Engineer: The binder covers a surface of strands, loops and a short N-terminal helix on a phosphonate transporter protein from Pseudomonadota.

The target is: MSDVERDALPFGIVGFPADTTVQVYNATEARLSGLDRASVMGVPFFEAVAQCMNNFMVAQRFEEEPEIDDIVPYVLTLRMRPTKVRLRLLASPETARRYVLIER

The starting nanobody is: QVQLQESGGGLVAAGGSLRLSCAASGNISRIIATGWYRQAPGKERELVASILSGGSTVYADSVKGRFTISRDNAKNTVYLAMASLKPEDTAVYYCAALTLNTDPSSRDPDGLRLYWGQGTQVTVSS

Predicted structure:
Amino acid sequence: MSDVERDALPFGIVGFPADTTVQVYNATEARLSGLDRASVMGVPFFEAVAQCMNNFMVAQRFEEEPEIDDIVPYVLTLRMRPTKVRLRLLASPETARRYVLIER
Amino acid sequence: QVQLQESGGGLVAAGGSLRLSCAASGNISRIIATGWYRQAPGKERELVASILSGGSTVYADSVKGRFTISRDNAKNTVYLAMASLKPEDTAVYYCAALTLNTDPSSRDPDGLRLYWGQGTQVTVSS
Repeated sequence: MSDVERDALPFGIVGFPADTTVQVYNATEARLSGLDRASVMGVPFFEAVAQCMNNFMVAQRFEEEPEIDDIVPYVLTLRMRPTKVRLRLLASPETARRYVLIER
Repeated sequence: QVQLQESGGGLVAAGGSLRLSCAASGNISRIIATGWYRQAPGKERELVASILSGGSTVYADSVKGRFTISRDNAKNTVYLAMASLKPEDTAVYYCAALTLNTDPSSRDPDGLRLYWGQGTQVTVSS
């Protein structure tokens, strides 16, 4: 799936391998979060970008569960702006990259 | 593999209504979002509406209040109800499905795939 295709989606996509270093951050998420893609790419996602998800509800699941496909109602506080979202957490032992989809 | 089949397009007078259908088959348990896109001659393909597996919906500003996306899980079909149609809505409408590929034989480290239908023509006459 190309960056152009990811950027055409109506929801945010964040992708990272097991070490959480951001490899995918689509234009939709950059626009809606207000975070610049260039400043997020290559950064540890839960520790440095989205600390509001660095807990047992989201980040810890990626550490503990080899397979995840789950929808988690959530409130994002990125840039101090609480926003109700639905997170879709995706992980599989068959693929190196994990995803958080952010549906607003 | 997911296959998408659109139907319901055609010619309609301005102010009229149409309902598009997108029937999904194949490995449909892996679909995480389904959407409608359209492409008018000489223009880029643009999002019209999408529905996510959790049921939340997104609409383009140009169709809000006139178009409704819905899903029938029993039929594995996503619908686009279009009302108050305008000549500007004339386009080929494409169904698209986002999937997570967990096939062990796949060598796709990305895992995400976007599938497209063949498109259905909608023509709105003035």

What holds them together?

Analyst: All structures and binding effects here come from computation, not measurement. Numbering is sequential along each chain, rather than an antibody scheme. The binder's CDR1 lies on target Phe11, Arg88 and Leu90, and CDR2 reaches Arg88 and Glu103. CDR3 meets the target's N-terminus, Arg97 and Tyr99. This design is our first template, and each variant is compared with the current one.

Engineer: What does Leu112Pro in CDR3 do?

Analyst: It underperforms badly in silico. Leu112 rests against target Tyr99, whereas the proline variant has no reliable pose. Proline probably sacrifices that packing and constrains the loop.

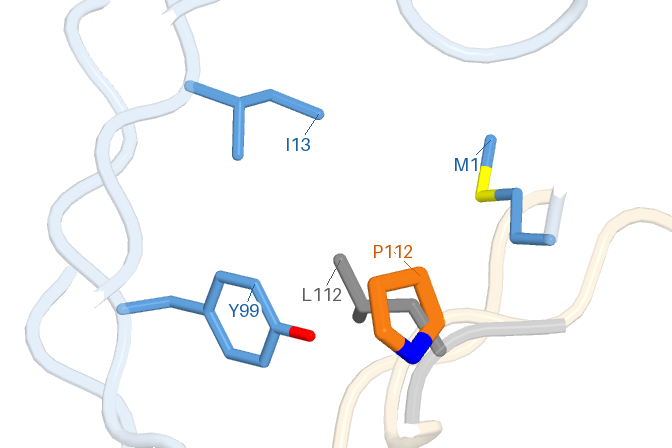
Leu112Pro near target Met1, Ile13 and Tyr99, with the old side chain gray, the new one orange and target residues blue. In every panel, a dashed line is a polar contact in that particular model; the text goes by what most predictions agree on, which may be fewer bonds.

Engineer: And Ile32Asp in CDR1?

Analyst: That underperforms, and its placement is uncertain. Ile32 packs against target Arg88 and Leu90, with a backbone hydrogen bond to Arg88. Despite the nearby arginine, this spot seems to prefer hydrocarbon to a carboxylate.

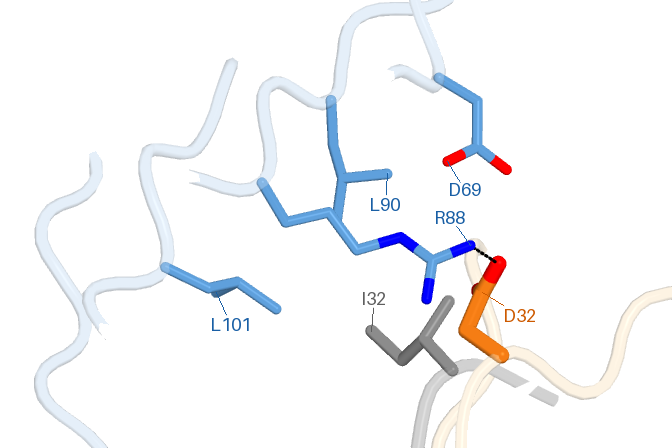
Ile32Asp with target Asp69, Arg88, Leu90 and Leu101.

Engineer: How about Gly54Thr in CDR2?

Analyst: It outperforms the template in silico and replaces it. Glycine only grazes target Ile71 and Arg86. Threonine, offering a methyl and a hydroxyl, packs against Ile71 and hydrogen-bonds to Arg86.

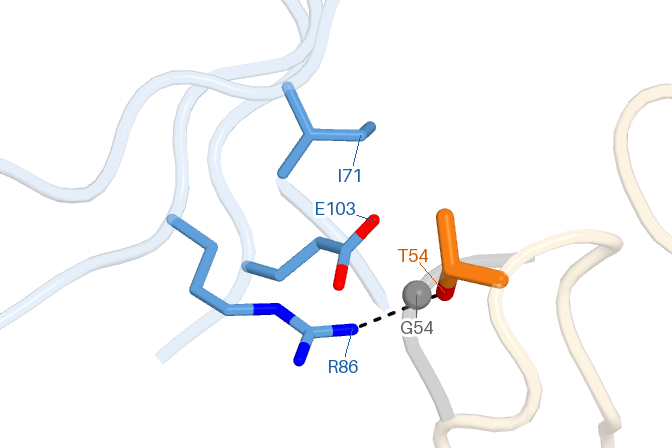
Gly54Thr with target Ile71, Arg86 and Glu103.

Engineer: What if Thr54Ser follows?

Analyst: The prediction is about level, so threonine stays. Serine trades the contacts with target Ile71 and Arg86 for a hydrogen bond to Glu103. A small hydroxyl side chain apparently has a choice of partners here.

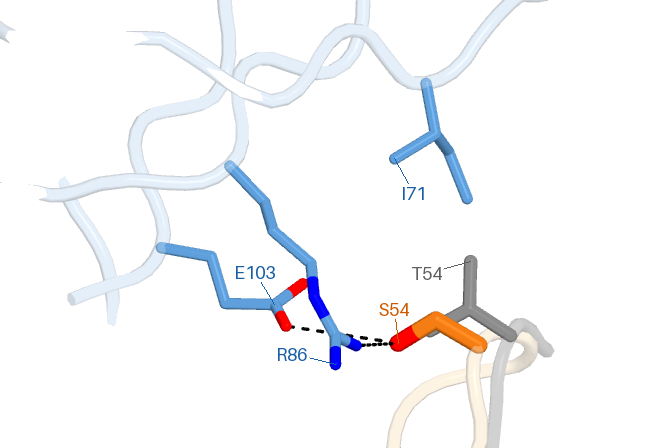
Thr54Ser with target Ile71, Arg86 and Glu103.

Engineer: What about Leu98Lys in CDR3?

Analyst: It also ties, and is not kept. Leucine lies against target Met1, Leu9 and Phe11, while lysine hydrogen-bonds to the backbone of Asp7. The binder sits differently, so this does not show that lysine suits the original hydrophobic patch.

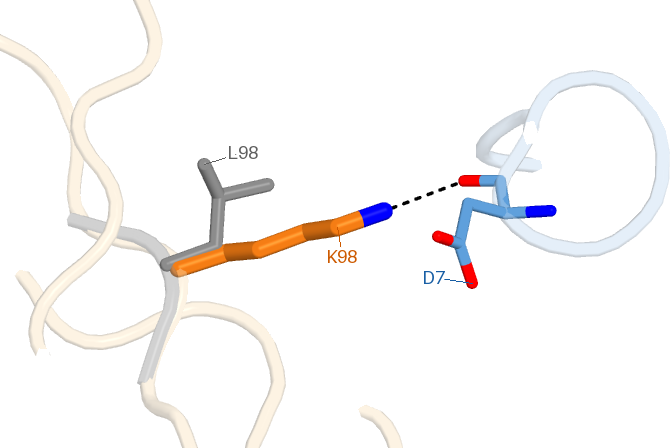
Leu98Lys with target Asp7, the old binder overlaid on the new pose.

Engineer: How does Leu114Tyr in CDR3 fare?

Analyst: The variant underperforms. Tyrosine keeps leucine's contacts with target Met1 and Glu5 and adds Leu9. Other contacts form too, but binder Tyr37 loses its hydrogen bond to the target's Ala8 backbone, and Leu112 leaves target Ile13. The larger ring may disturb the surrounding fit.

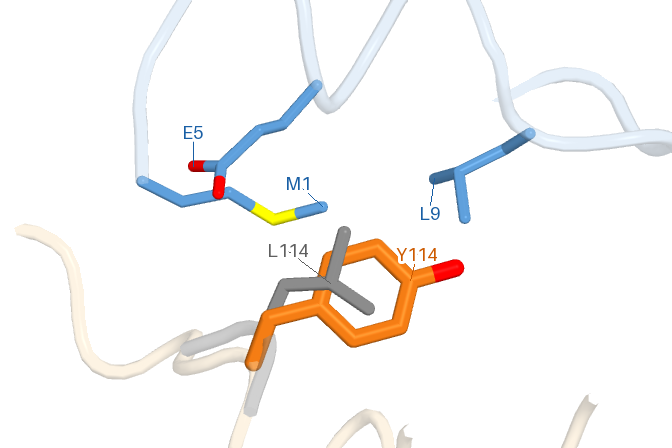
Leu114Tyr with target Met1, Glu5 and Leu9.

Engineer: And Ser56Thr in CDR2 with Leu114Ala?

Analyst: Together they underperform in silico. Position 56 loses its hydrogen bond to target Arg86, and Ala114 touches target Glu5 and Leu9 but no longer Met1. The pose shifts, breaking binder Ser53's bond to target Arg88. Neither substitution can be blamed alone.

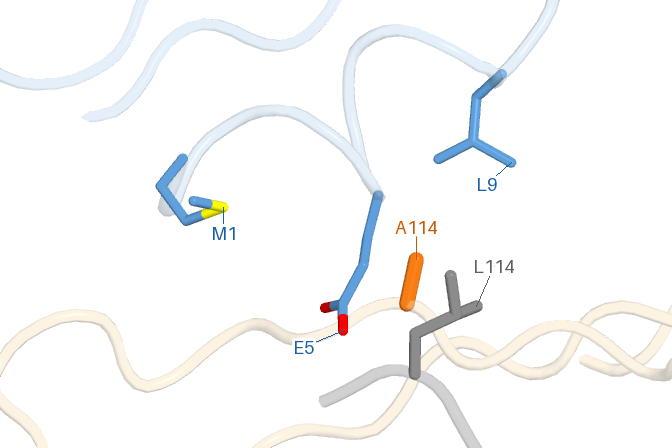
Leu114Ala with target Met1, Glu5 and Leu9.

Engineer: What of Thr54Ile with Asn101Gln in CDR3?

Analyst: This pair underperforms too. Isoleucine packs against target Ile71 and Arg86 but cannot make threonine's hydrogen bond, while position 101 skims target Thr95 either way. The missing hydroxyl is a plausible cause, though it is not isolated.

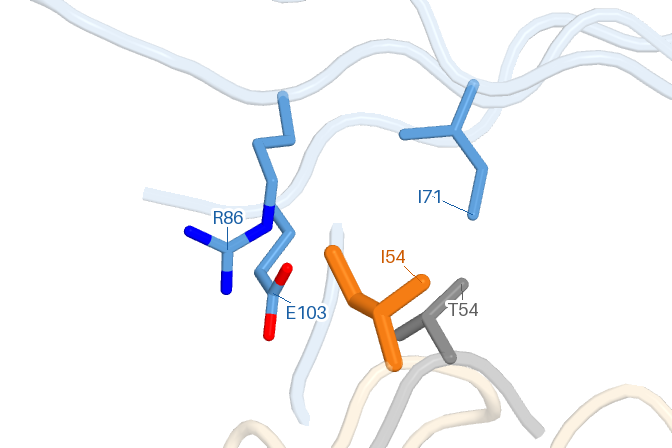
Thr54Ile with target Ile71, Arg86 and Glu103.

Engineer: What happens with Leu112Val?

Analyst: The template outperforms it. Leucine now spans target Ile13 and Tyr99, whereas the shorter valine reaches only Tyr99. Length appears to matter alongside hydrophobicity.

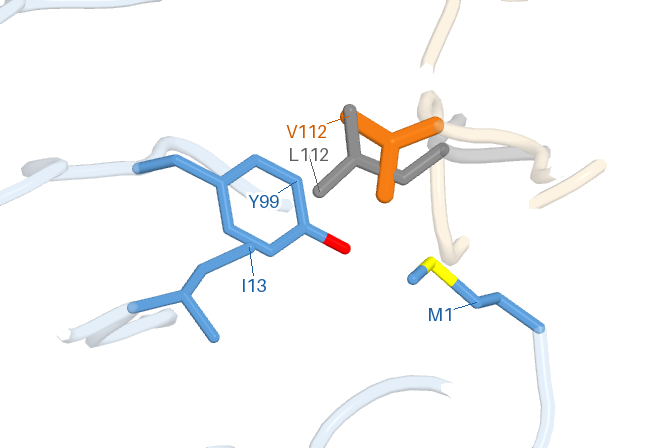
Leu112Val with target Met1, Ile13 and Tyr99.

Engineer: And Asp110Thr in CDR3?

Analyst: It underperforms in silico. Aspartate forms salt bridges with target Arg6 and Arg97 and hydrogen-bonds to Tyr99 and the Met1 backbone. Threonine retains only a bond from its own backbone to Tyr99, suggesting that this basic site needs the negative charge.

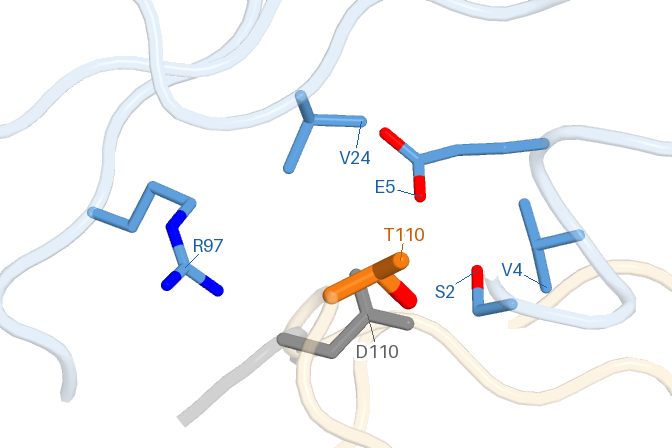
Asp110Thr with target Ser2, Val4, Glu5, Val24 and Arg97, the old binder overlaid on the new pose.

Engineer: How do Pro109Thr and Leu114Gly, both in CDR3, do together?

Analyst: They underperform by a wide margin, with no dependable pose. Pro109 only brushes target Thr95, Ala96 and Arg97, while Leu114 packs against Met1 and Glu5. Losing both a rigid ring and a hydrophobic side chain could loosen the loop.

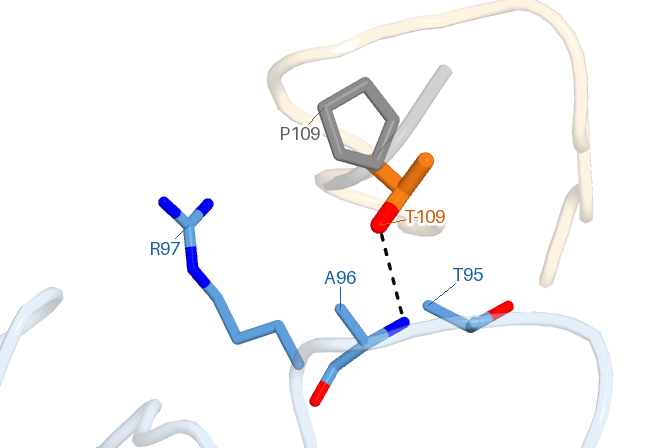
Pro109Thr with target Thr95, Ala96 and Arg97.

Engineer: What about Arg30Gln in CDR1 with Leu114Asn?

Analyst: Again the variant heavily underperforms, and cannot be placed confidently. Arg30 hardly meets target Glu67, so losing leucine's packing on Met1 and Glu5 is the likelier cause, but the pair leaves that open.

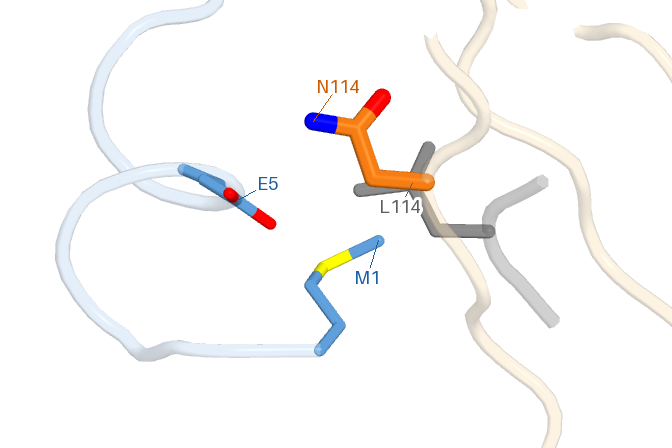
Leu114Asn with target Met1 and Glu5.

Engineer: And Leu112Asp?

Analyst: It underperforms severely, with no convincing pose. A short, charged side chain is presumably a poor substitute for leucine against target Ile13 and Tyr99, consistent with the valine and proline results.

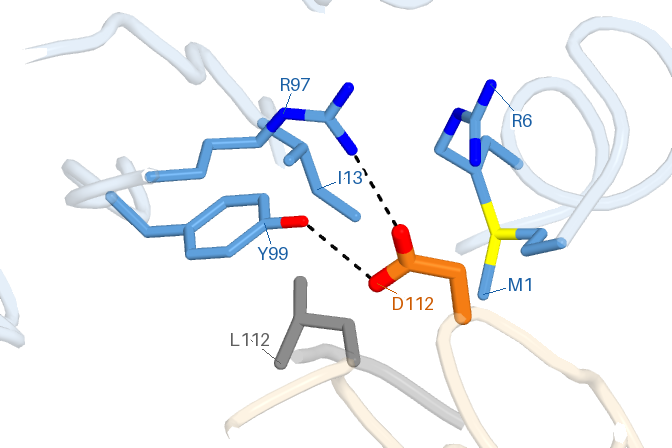
Leu112Asp with target Met1, Arg6, Ile13, Arg97 and Tyr99.

Engineer: What does Leu52Thr in CDR2 do?

Analyst: This one outperforms in silico and becomes the template. Leucine presses against target Phe11 and Glu103, which threonine only grazes, and binder Arg30 gains a salt bridge to target Glu67. A smaller, more polar residue may sit more easily beside Glu103, though local contacts alone do not explain the gain.

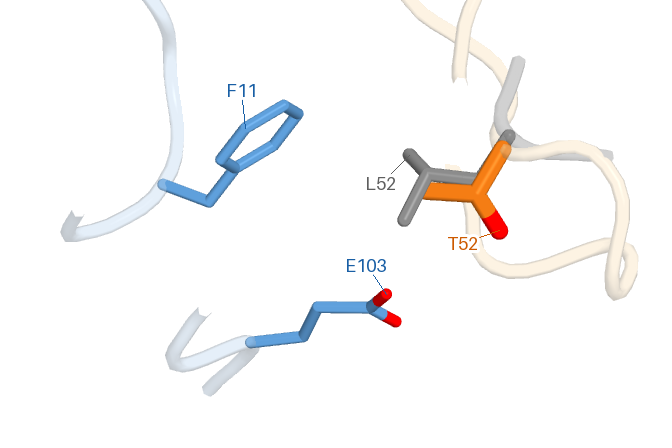
Leu52Thr with target Phe11 and Glu103.

Engineer: How about Ile28Val in CDR1 with Gly111Asp in CDR3?

Analyst: The pair greatly underperforms. Position 28 has no lasting target contact either way. Asp111 packs and hydrogen-bonds with target Thr95 and Tyr99, which glycine merely skims. However, binder Arg30, Thr54 and Pro109 lose their bonds to target Glu67, Arg86 and Arg97, respectively. Crowding at 111 may be responsible, though it is untested alone.

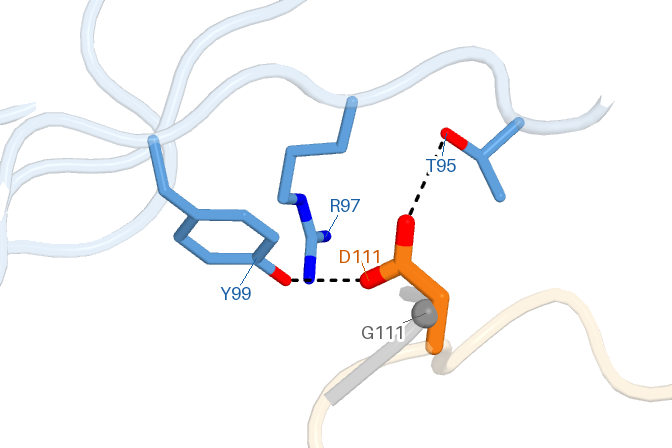
Gly111Asp with target Thr95, Arg97 and Tyr99.

Engineer: And Arg30Asp with Leu98Lys?

Analyst: The template far outperforms this variant, whose pose is unresolved. Aspartate replaces target Glu67's salt-bridge partner with a like charge, and lysine puts a charge where leucine covers target Met1, Leu9 and Phe11. Leu98Lys alone ties on an earlier template, which points tentatively to the charge reversal or the combination.

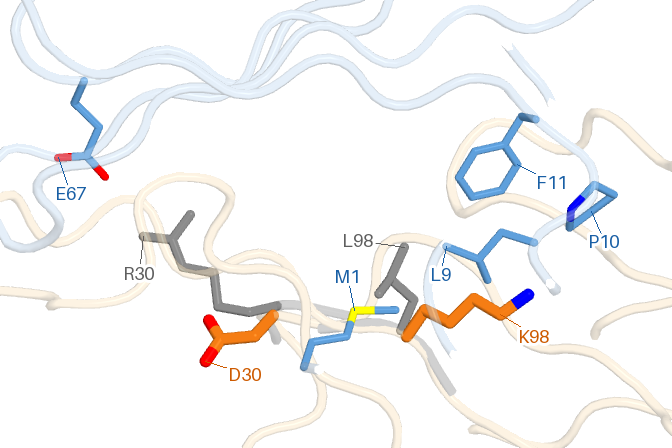
Arg30Asp and Leu98Lys overlaid on the earlier pose, with target Met1, Leu9, Pro10, Phe11 and Glu67.

Engineer: What does Ser56Thr do by itself?

Analyst: It performs about the same, so the template stands. Both residues hydrogen-bond to target Arg86 and Glu103. Threonine adds packing against Glu103, without evident benefit.

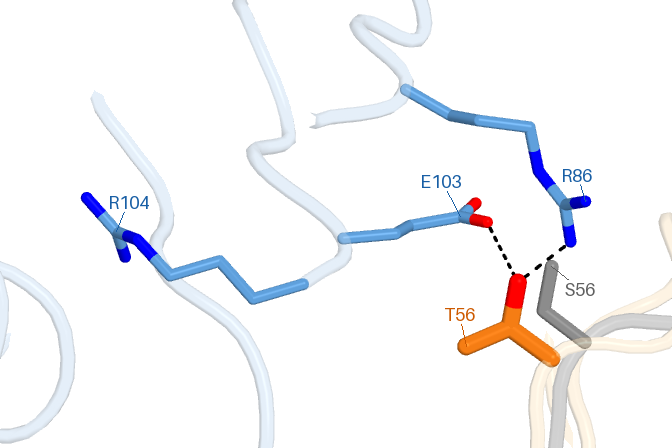
Ser56Thr with target Arg86, Glu103 and Arg104.

Engineer: And Ser56Thr with Val58Ser, also in CDR2?

Analyst: That strongly outperforms in silico, and both substitutions enter the template. Thr56 keeps the bonds to target Arg86 and Glu103, and Ser58 rests on target Pro10 as valine does. Binder Thr52 now packs against target Phe11 and bonds to Glu103, and Ile32 reaches target Leu101, although some contacts with Ala8, Pro10 and Arg88 go. Since Ser56Thr alone is neutral, Val58Ser matters, by itself or through the pairing. Its smaller size may let CDR2 settle closer.

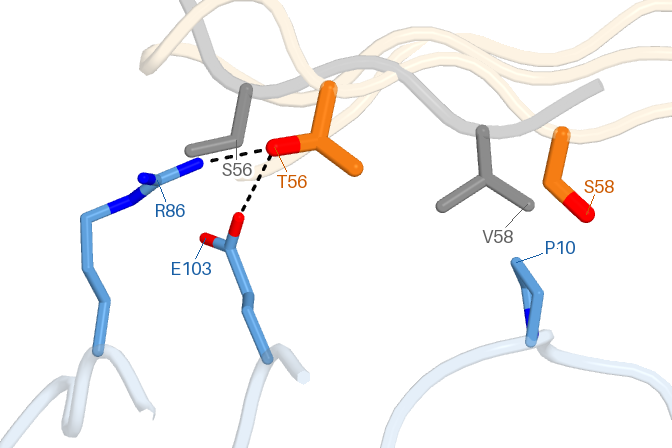
Ser56Thr and Val58Ser with target Pro10, Arg86 and Glu103.

Engineer: What about Ser58Arg?

Analyst: It underperforms sharply. Arginine leaves target Pro10 to pack against target Arg104 and bond to its backbone, while binder Thr52 and Thr54 lose their hydrogen bonds to target Glu103. The long side chain seems to disrupt CDR2's polar network.

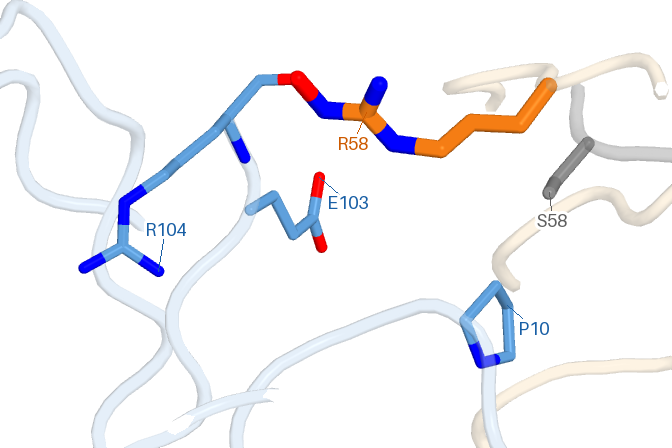
Ser58Arg with target Pro10, Glu103 and Arg104.

Engineer: Which design is best overall?

Analyst: The one carrying Leu52Thr, Gly54Thr, Ser56Thr and Val58Ser, all in CDR2. It far outperforms the start in silico, with a confidently predicted interface.

Its sequence is: QVQLQESGGGLVAAGGSLRLSCAASGNISRIIATGWYRQAPGKERELVASITSTGTTSYADSVKGRFTISRDNAKNTVYLAMASLKPEDTAVYYCAALTLNTDPSSRDPDGLRLYWGQGTQVTVSS

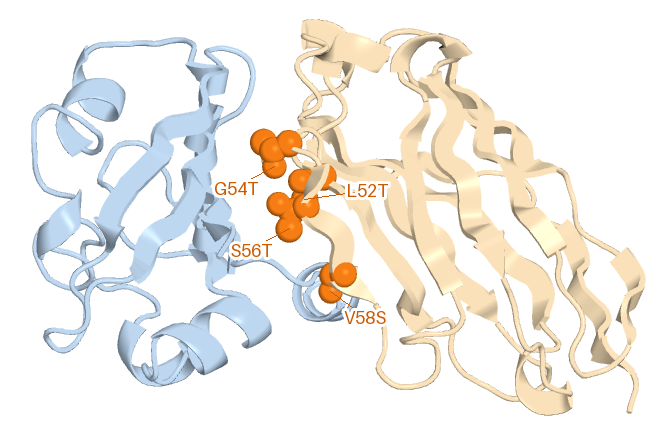
The whole final complex, with the target pale blue, the binder pale orange and side chains differing from the start as orange spheres.

Engineer: So what does this target want from a binder?

Analyst: The predictions favor small hydroxyl side chains in CDR2: threonines at 52, 54 and 56 around target Arg86 and Glu103, Ser53 at Arg88, and Ser58 over Pro10. In CDR3 they favor Asp110 between target Arg6 and Arg97, Leu112 against Tyr99, and Leu114 against Met1 and Glu5. In CDR1 they favor hydrophobic Ile32 against target Arg88 and Leu101.

They disfavor aspartate at binder position 32 or 112, shortening or kinking 112, removing the charge at 110, tyrosine at 114 and arginine at 58. Paired substitutions suggest, less firmly, keeping Arg30, Gly111 and the hydroxyl at 54. Above all, they argue against gaining a local contact at the cost of the surrounding hydrogen bonds.